# A minibinder interface on ribosomal RNA large subunit methyltransferase H

The target is ribosomal RNA large subunit methyltransferase H, a bacterial enzyme that methylates 23S rRNA.

Target sequence: MQIDIIAPGRVKERYLRDAIDEYSKRLSRYCKLNIIEVADEKTPDHASEGVDRQIKAREGERIAKHLKDGAFVIALAINGKQLSSEELAAKINDLGLRGTSHIQLVIGGSIGLDDAILRRADFLLSFSKMTFPHQLMRVILLEQIYRAYKINAGEPYHK

Its site combines helices and loops, and faces a 94-residue minibinder.

Starting binder sequence: GAKEMDKAMDALFQKIIRILTEVEFDDPDDVIKKYGLTKEELQAIKDKLFKKGLIDVLIAIIQKLTKKFPTAEEIKKVTDADVIEAAKEVAAEN

This is the structural model for those sequences.
Amino acid sequence: MQIDIIAPGRVKERYLRDAIDEYSKRLSRYCKLNIIEVADEKTPDHASEGVDRQIKAREGERIAKHLKDGAFVIALAINGKQLSSEELAAKINDLGLRGTSHIQLVIGGSIGLDDAILRRADFLLSFSKMTFPHQLMRVILLEQIYRAYKINAGEPYHK
Amino acid sequence: GAKEMDKAMDALFQKIIRILTEVEFDDPDDVIKKYGLTKEELQAIKDKLFKKGLIDVLIAIIQKLTKKFPTAEEIKKVTDADVIEAAKEVAAEN
Repeated sequence: MQIDIIAPGRVKERYLRDAIDEYSKRLSRYCKLNIIEVADEKTPDHASEGVDRQIKAREGERIAKHLKDGAFVIALAINGKQLSSEELAAKINDLGLRGTSHIQLVIGGSIGLDDAILRRADFLLSFSKMTFPHQLMRVILLEQIYRAYKINAGEPYHK
Repeated sequence: GAKEMDKAMDALFQKIIRILTEVEFDDPDDVIKKYGLTKEELQAIKDKLFKKGLIDVLIAIIQKLTKKFPTAEEIKKVTDADVIEAAKEVAAEN
């Protein structure tokens, strides 16, 4: 299984980078993980609705360049389906059993994902109704994927 | 306003994630010394992270802290010690 995480912007905080590196190391036993960072857009404090749509569209175009026709695309969206860790693990396992070899997970920038990306996605996933800073979502997503693989392997999470 | 609360919550999320990643990945003796934990307290927090997962523990800590510190001004003053106490409380819950 190949898993891509596609997100706008670089993670700048050392603690977030260290956590990403550690989960990536732990995941290397289970899948081929790629983290794809696309350029983000500057978000003015007082952007109009029209400017926000343009920002989302430009970030969305950069994300779309990395989407593969043969991949199963999961977009993180606040209105997406909330899955327990067991349900996410089951979903990843079922995709593999049905012949999916490539999953692409897409995280939005500070103002969210363009509607075109949401419509392209095969599944919309939500972790919580609570809005998290977009840079934290990379860490949260990696931890949930690692947890899913531990569950599917029948291994205790603490290992 | 709402913008000030968003900034305060962002800073709080980052503080909690930093502390939880230190608890999970840093040398246990360094973590114990840094935060004044016992071995048992550190292990309880690590066990809760494994049992519930990072997002659920993060949300539980946020809920405890925002109950104690309900305004943006108060949230900005949350210390590492406040986060550790909330984490110990979350770890002690069944």

The site includes the target's helical stretches Tyr15 to Arg26 and Leu136 to Arg147, and loops around Asp45, Phe132 and Tyr157. Every structure and outcome here is a computational prediction, and none is measured in a laboratory. Each trial is compared with the parent sequence, the best design up to that point.

## Helix 1 and the target surface opposite it

Problem 1. How does F25Y, in binder helix 1, affect the ranking?

Solution. The variant ranks worse and is set aside. Phe25 lies against the target's Ala19, Glu22, Tyr23 and Arg26. Tyrosine adds only a hydroxyl, but it cannot be placed reliably, so its contacts offer no explanation.

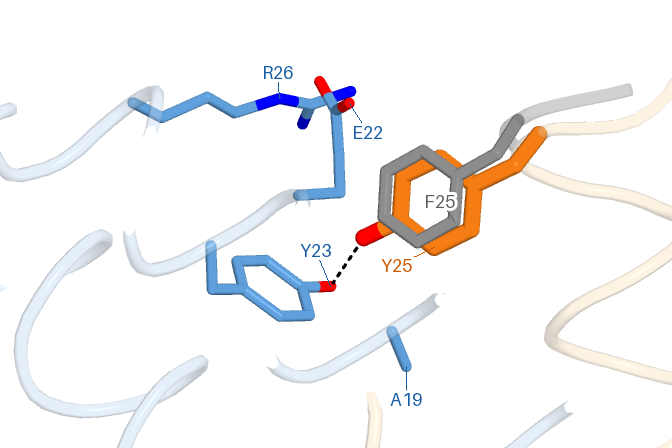
F25Y beside target Ala19, Glu22, Tyr23 and Arg26, with the old side chain gray, the new one orange and target residues blue. Throughout, dashed lines are the polar contacts of just the one model drawn; the discussion ignores those that don't recur across predictions.

Problem 2. What does T21L do, one turn earlier?

Solution. The predicted effect is strongly positive, and T21L enters the parent sequence. Threonine touches only target Ala19, whereas leucine also reaches Tyr15 and Val139. The longer, nonpolar side chain probably fills a hydrophobic space between the two target helices.

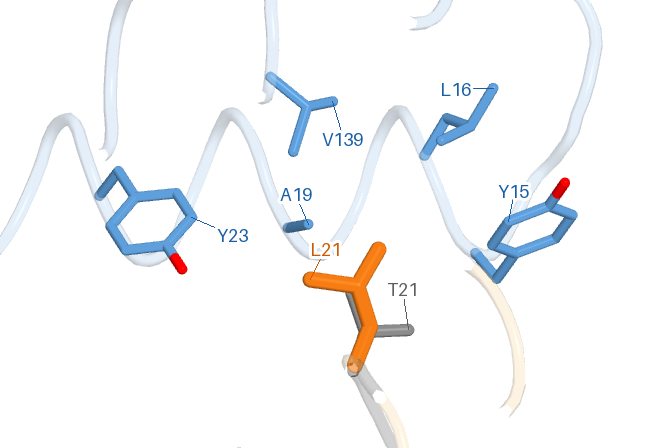
T21L with target Tyr15, Ala19 and Val139.

Problem 3. Where does Q14W, also in helix 1, rank?

Solution. It ranks far worse. Gln14 only grazes target Tyr15 and Leu136, while tryptophan presses against Leu16, Pro133, Gln135 and Leu136. However, binder Asp10 loses target Pro133, and binder Leu21 loses target Tyr15, suggesting that the bulky ring unsettles its neighbours.

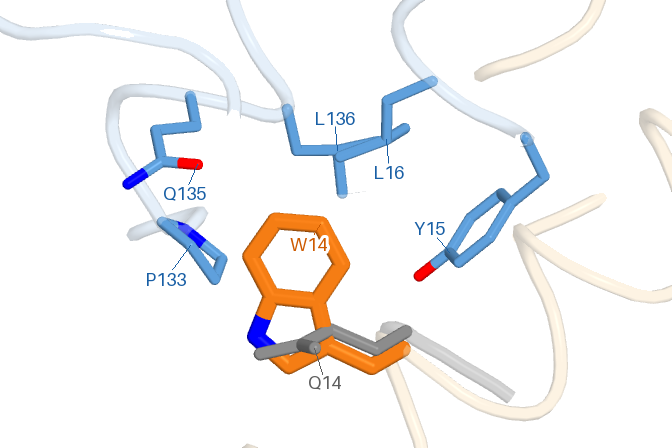
Q14W with target Tyr15, Leu16, Pro133, Gln135 and Leu136.

Problem 4. What follows from F25H?

Solution. The predicted effect is strongly negative. Histidine hydrogen-bonds to target Tyr23 and Arg26, but of phenylalanine's four packing partners it keeps only Tyr23. Together with F25Y, this suggests that the patch prefers a wholly nonpolar ring.

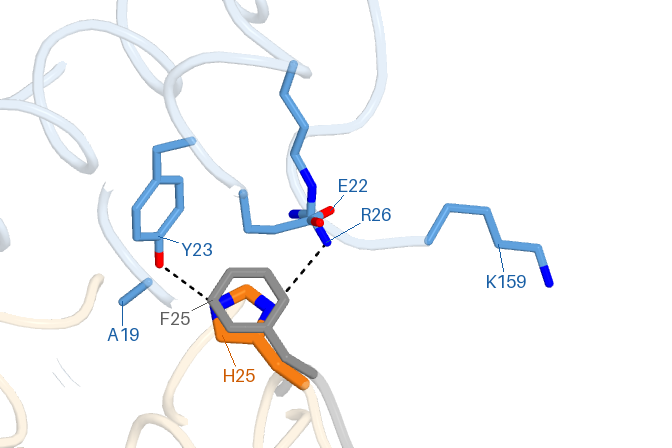
F25H with target Ala19, Glu22, Tyr23 and Arg26.

Problem 5. How does R18K, in the middle of helix 1, compare?

Solution. It ranks about the same, so Arg18 stays. Both long, positively charged side chains rest on target Tyr15. A new hydrogen bond from binder Lys3 to the backbone of target Asp45 brings no evident advantage.

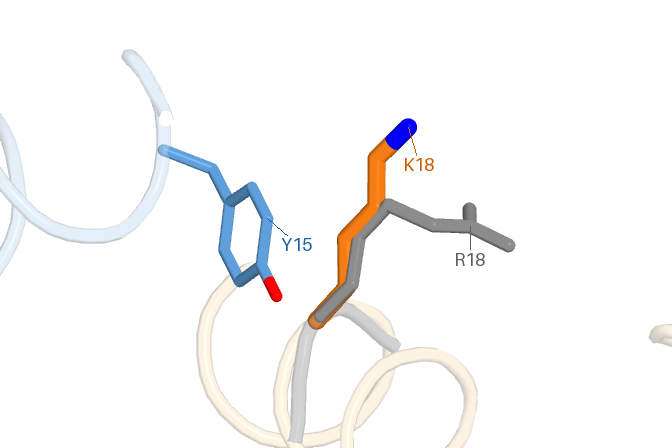
R18K with target Tyr15.

Problem 6. What is the effect of L21Y?

Solution. The design ranks far worse. Tyrosine meets target Asp18 and Ala19, giving up Tyr15 and Val139, perhaps because the ring cannot fit where leucine does. Binder Lys3 and Phe13 gain contacts, but Phe25 loses target Ala19 and binder Ile62 loses target Met130.

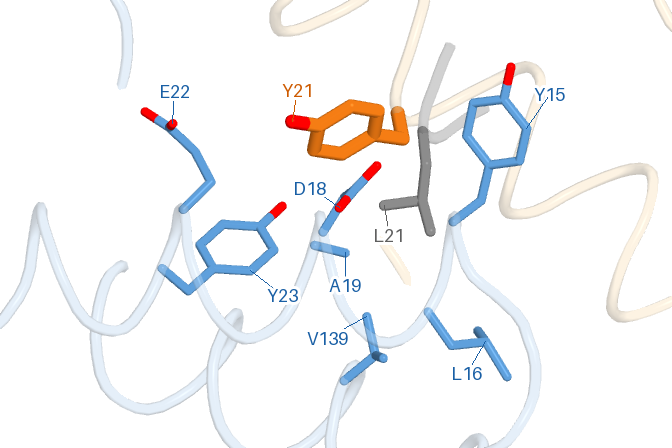
L21Y with target Tyr15, Asp18, Ala19 and Val139.

Problem 7. How does R18S fare?

Solution. Its predicted effect is strongly negative. Serine still touches target Tyr15, so the contacts alone do not explain the drop. Since lysine is tolerated here, length or positive charge may matter.

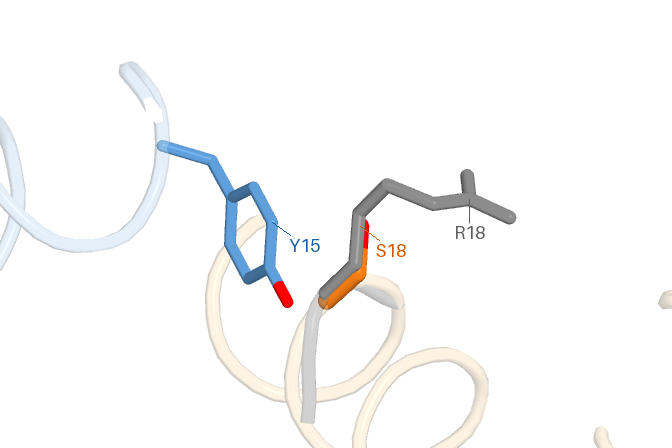
R18S with target Tyr15.

Problem 8. What happens with R18V?

Solution. This substitution also ranks far worse. Valine keeps the contact with target Tyr15, but binder Leu21 loses its own. Short, uncharged side chains, whether polar or nonpolar, appear unable to replace arginine.

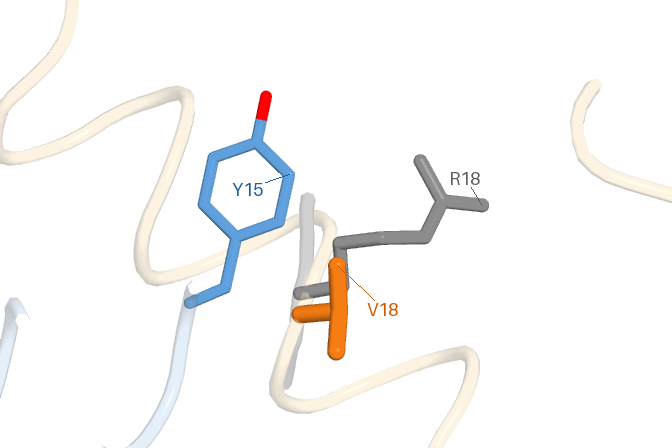
R18V with target Tyr15.

Problem 9. Where does F13Q, earlier in helix 1, place the design?

Solution. It ranks better, and F13Q joins T21L in the parent sequence. Phenylalanine lies against target Met130, Phe132 and Pro133. Glutamine keeps Phe132 and hydrogen-bonds to the backbone of Thr131, while binder Gln14 settles against target Leu136. Loops often leave backbone groups unpaired, which may be why an amide suits this spot.

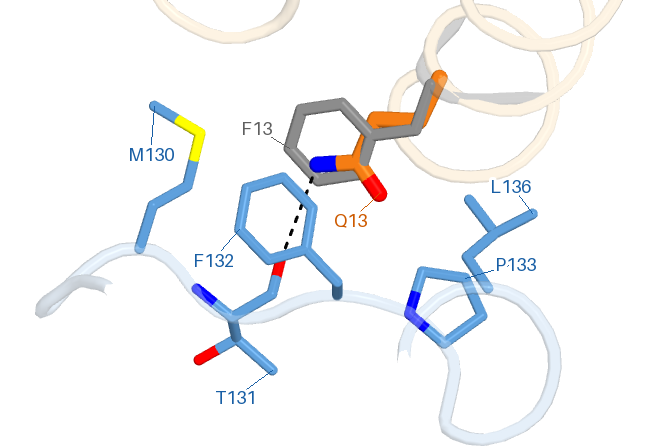
F13Q with target Met130, Thr131, Phe132 and Pro133.

## Interface positions on helices 3 and 1

Problem 10. What does K46H do in binder helix 3?

Solution. The predicted effect is neutral, and Lys46 is retained. Lysine has no stable target partner and histidine merely brushes target Lys159, so the position seems peripheral.

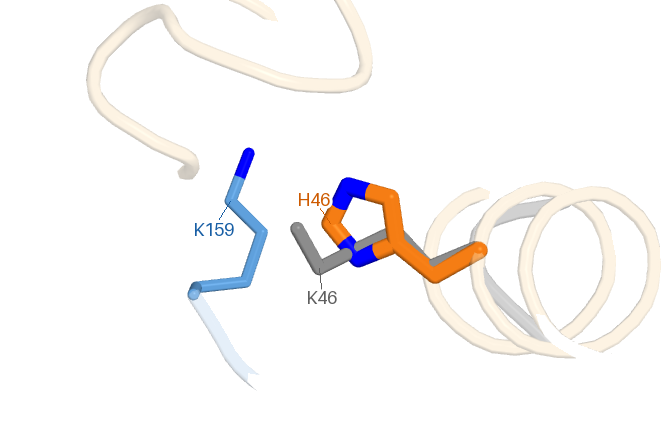
K46H with target Lys159.

Problem 11. How does F50L, one turn further along, rank?

Solution. It is about level with the parent sequence, which keeps Phe50. Phenylalanine touches target Pro156, Tyr157 and His158, and leucine only Tyr157. Both keep a backbone hydrogen bond to target Arg147, so the ring's extra packing appears dispensable.

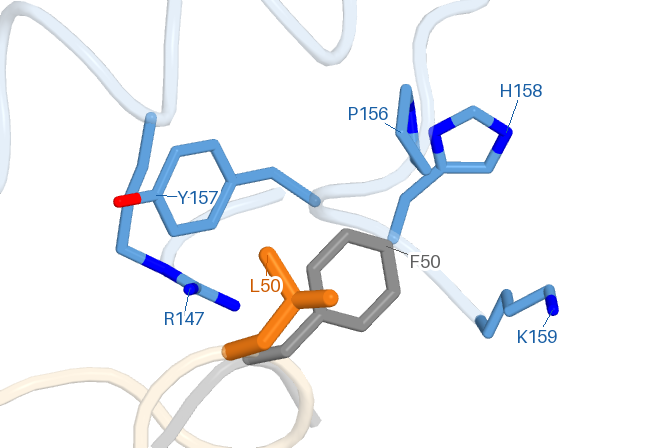
F50L with target Arg147, Pro156, Tyr157 and His158.

Problem 12. What does Q14W do in helix 1 with Gln13 now beside it?

Solution. The variant ranks worse. Tryptophan spreads over target Glu13, Tyr15, Leu16, Pro133, Gln135 and Leu136, but glutamine's backbone hydrogen bond with Tyr15 disappears. Binder Leu49 gains a backbone hydrogen bond to target Arg147, while binder Phe25 loses target Arg26. In both settings, added bulk seems to cost packing elsewhere along helix 1.

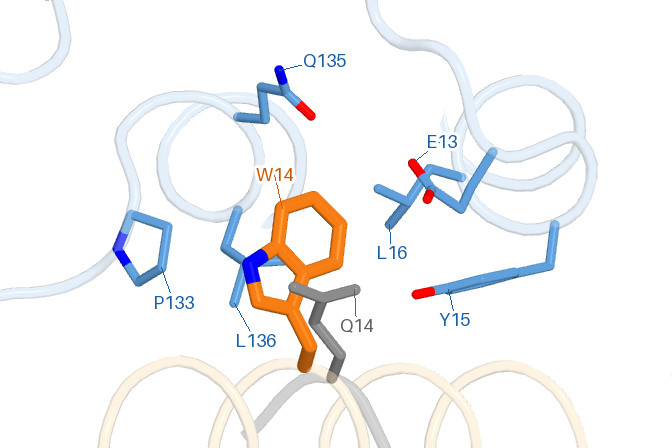
Q14W with target Glu13, Tyr15, Leu16, Pro133, Gln135 and Leu136.

Problem 13. What results from L21M?

Solution. The predicted effect is negative. Methionine keeps target Tyr15 and Ala19 but misses Val139, although binder Leu54 gains target Ile140. Threonine, tyrosine and methionine all lack the Val139 contact, suggesting that leucine's size and branching fit this space particularly well.

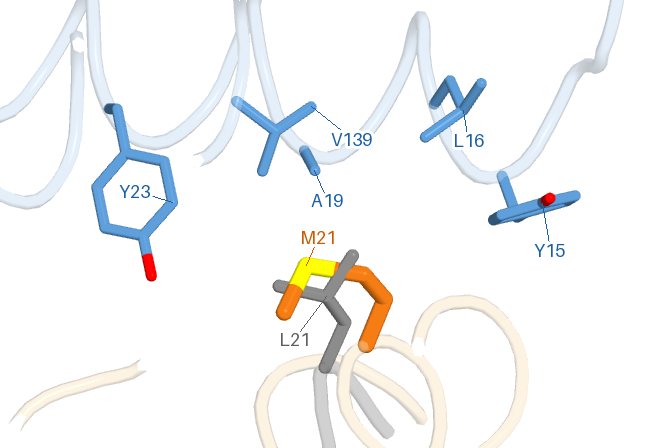
L21M with target Tyr15, Ala19 and Val139.

Problem 14. How does the charge reversal K52D in helix 3 compare?

Solution. The ranking is essentially unchanged, and Lys52 stays. Either side chain only skims target Arg147, so aspartate gains no salt bridge. Binder Leu49 forms a backbone hydrogen bond to that arginine without apparent benefit.

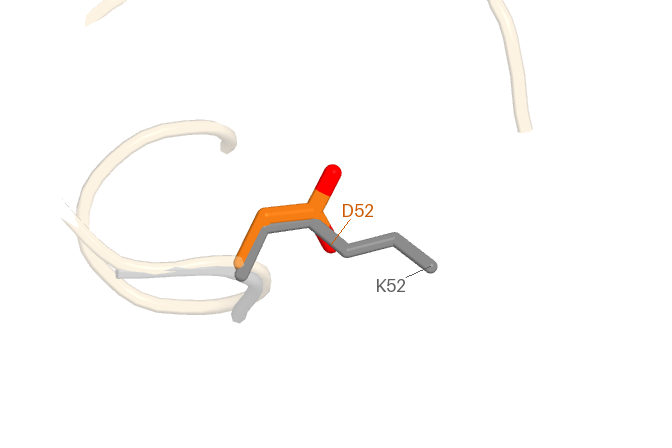
K52D, with no target residue near enough to be drawn.

Problem 15. What is the effect of F50G?

Solution. The design ranks better, and F50G is carried forward. Glycine gives up the packing against target Pro156, Tyr157 and His158 but keeps the backbone hydrogen bond to Arg147. Binder Leu49 also bonds to that arginine, and binder Lys3 to the backbone of target Asp45, while binder Leu54 loses its backbone hydrogen bond to target Glu143. Both gains also occur in neutral trials, so they do not fully explain the result. Removing the side chain may let the backbone settle in a way that leucine does not.

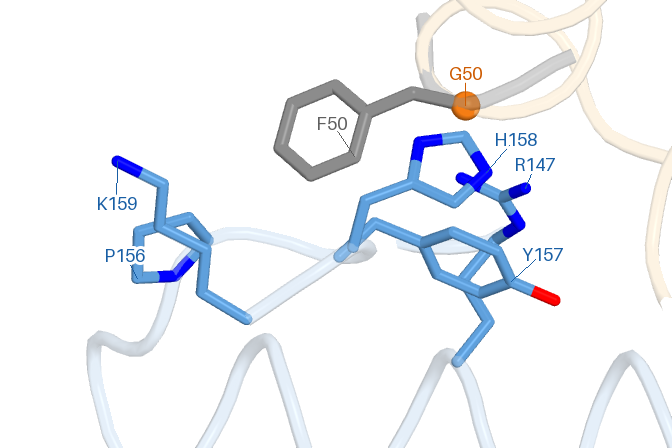
F50G with target Arg147, Pro156, Tyr157 and His158.

## Helix 4 and the target's Phe132 loop

Problem 16. How does L58E fare in binder helix 4?

Solution. Its predicted effect is negative, so Leu58 remains. Leucine rests against target Phe132, which glutamate hardly reaches. A carboxylate is probably ill suited to this hydrophobic surface.

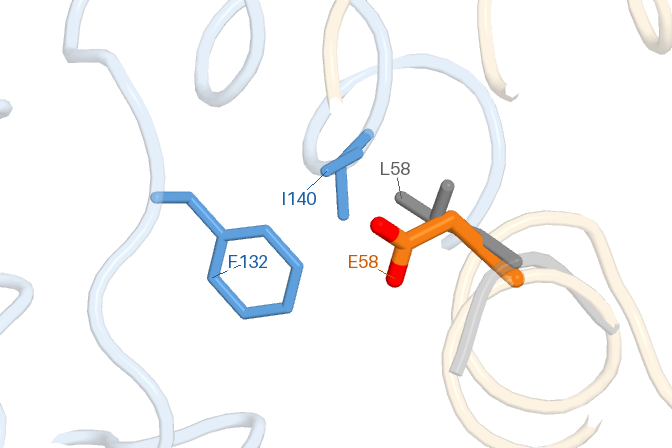
L58E with target Phe132 and Ile140.

## The whole interface

The best design overall is T21L/F13Q/F50G. It ranks far better than the start, and its interface is predicted with confidence.

Final binder sequence: GAKEMDKAMDALQQKIIRILLEVEFDDPDDVIKKYGLTKEELQAIKDKLGKKGLIDVLIAIIQKLTKKFPTAEEIKKVTDADVIEAAKEVAAEN

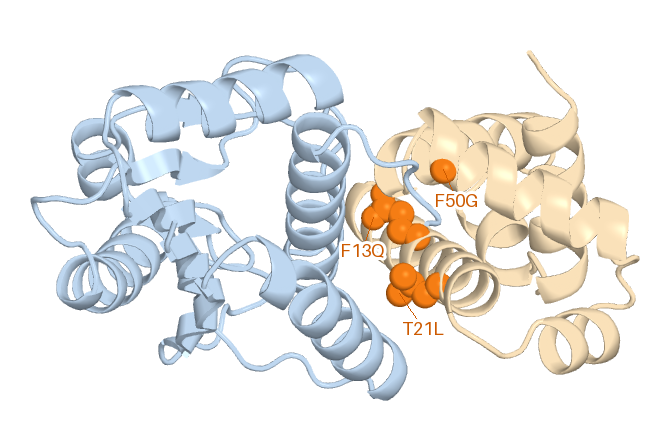
The final complex, with the target pale blue, the binder pale orange and side chains that differ from the start as orange spheres.

The predictions favor a hydrophobic centre on binder helix 1, with Leu21 spanning target Tyr15, Ala19 and Val139, and Phe25 lying beside target Tyr23. Nearby, they favor glutamines at binder positions 13 and 14, which hydrogen-bond with target Thr131 and Tyr15, and a long, positive side chain at 18. Helix 3 engages target Arg147 through its backbone, with glycine preferred at binder position 50.

On helix 4, leucine is favored over glutamate at 58. Binder Ile55, Ile59 and Ile62 add nonpolar cover around target Met130 and Phe132, as binder Ile17 does on target Leu136, although no trial varies these isoleucines.

The predictions argue against tryptophan at binder position 14, short side chains at 18, residues at 21 that miss target Val139, polar rings at 25 and a negative charge at 58.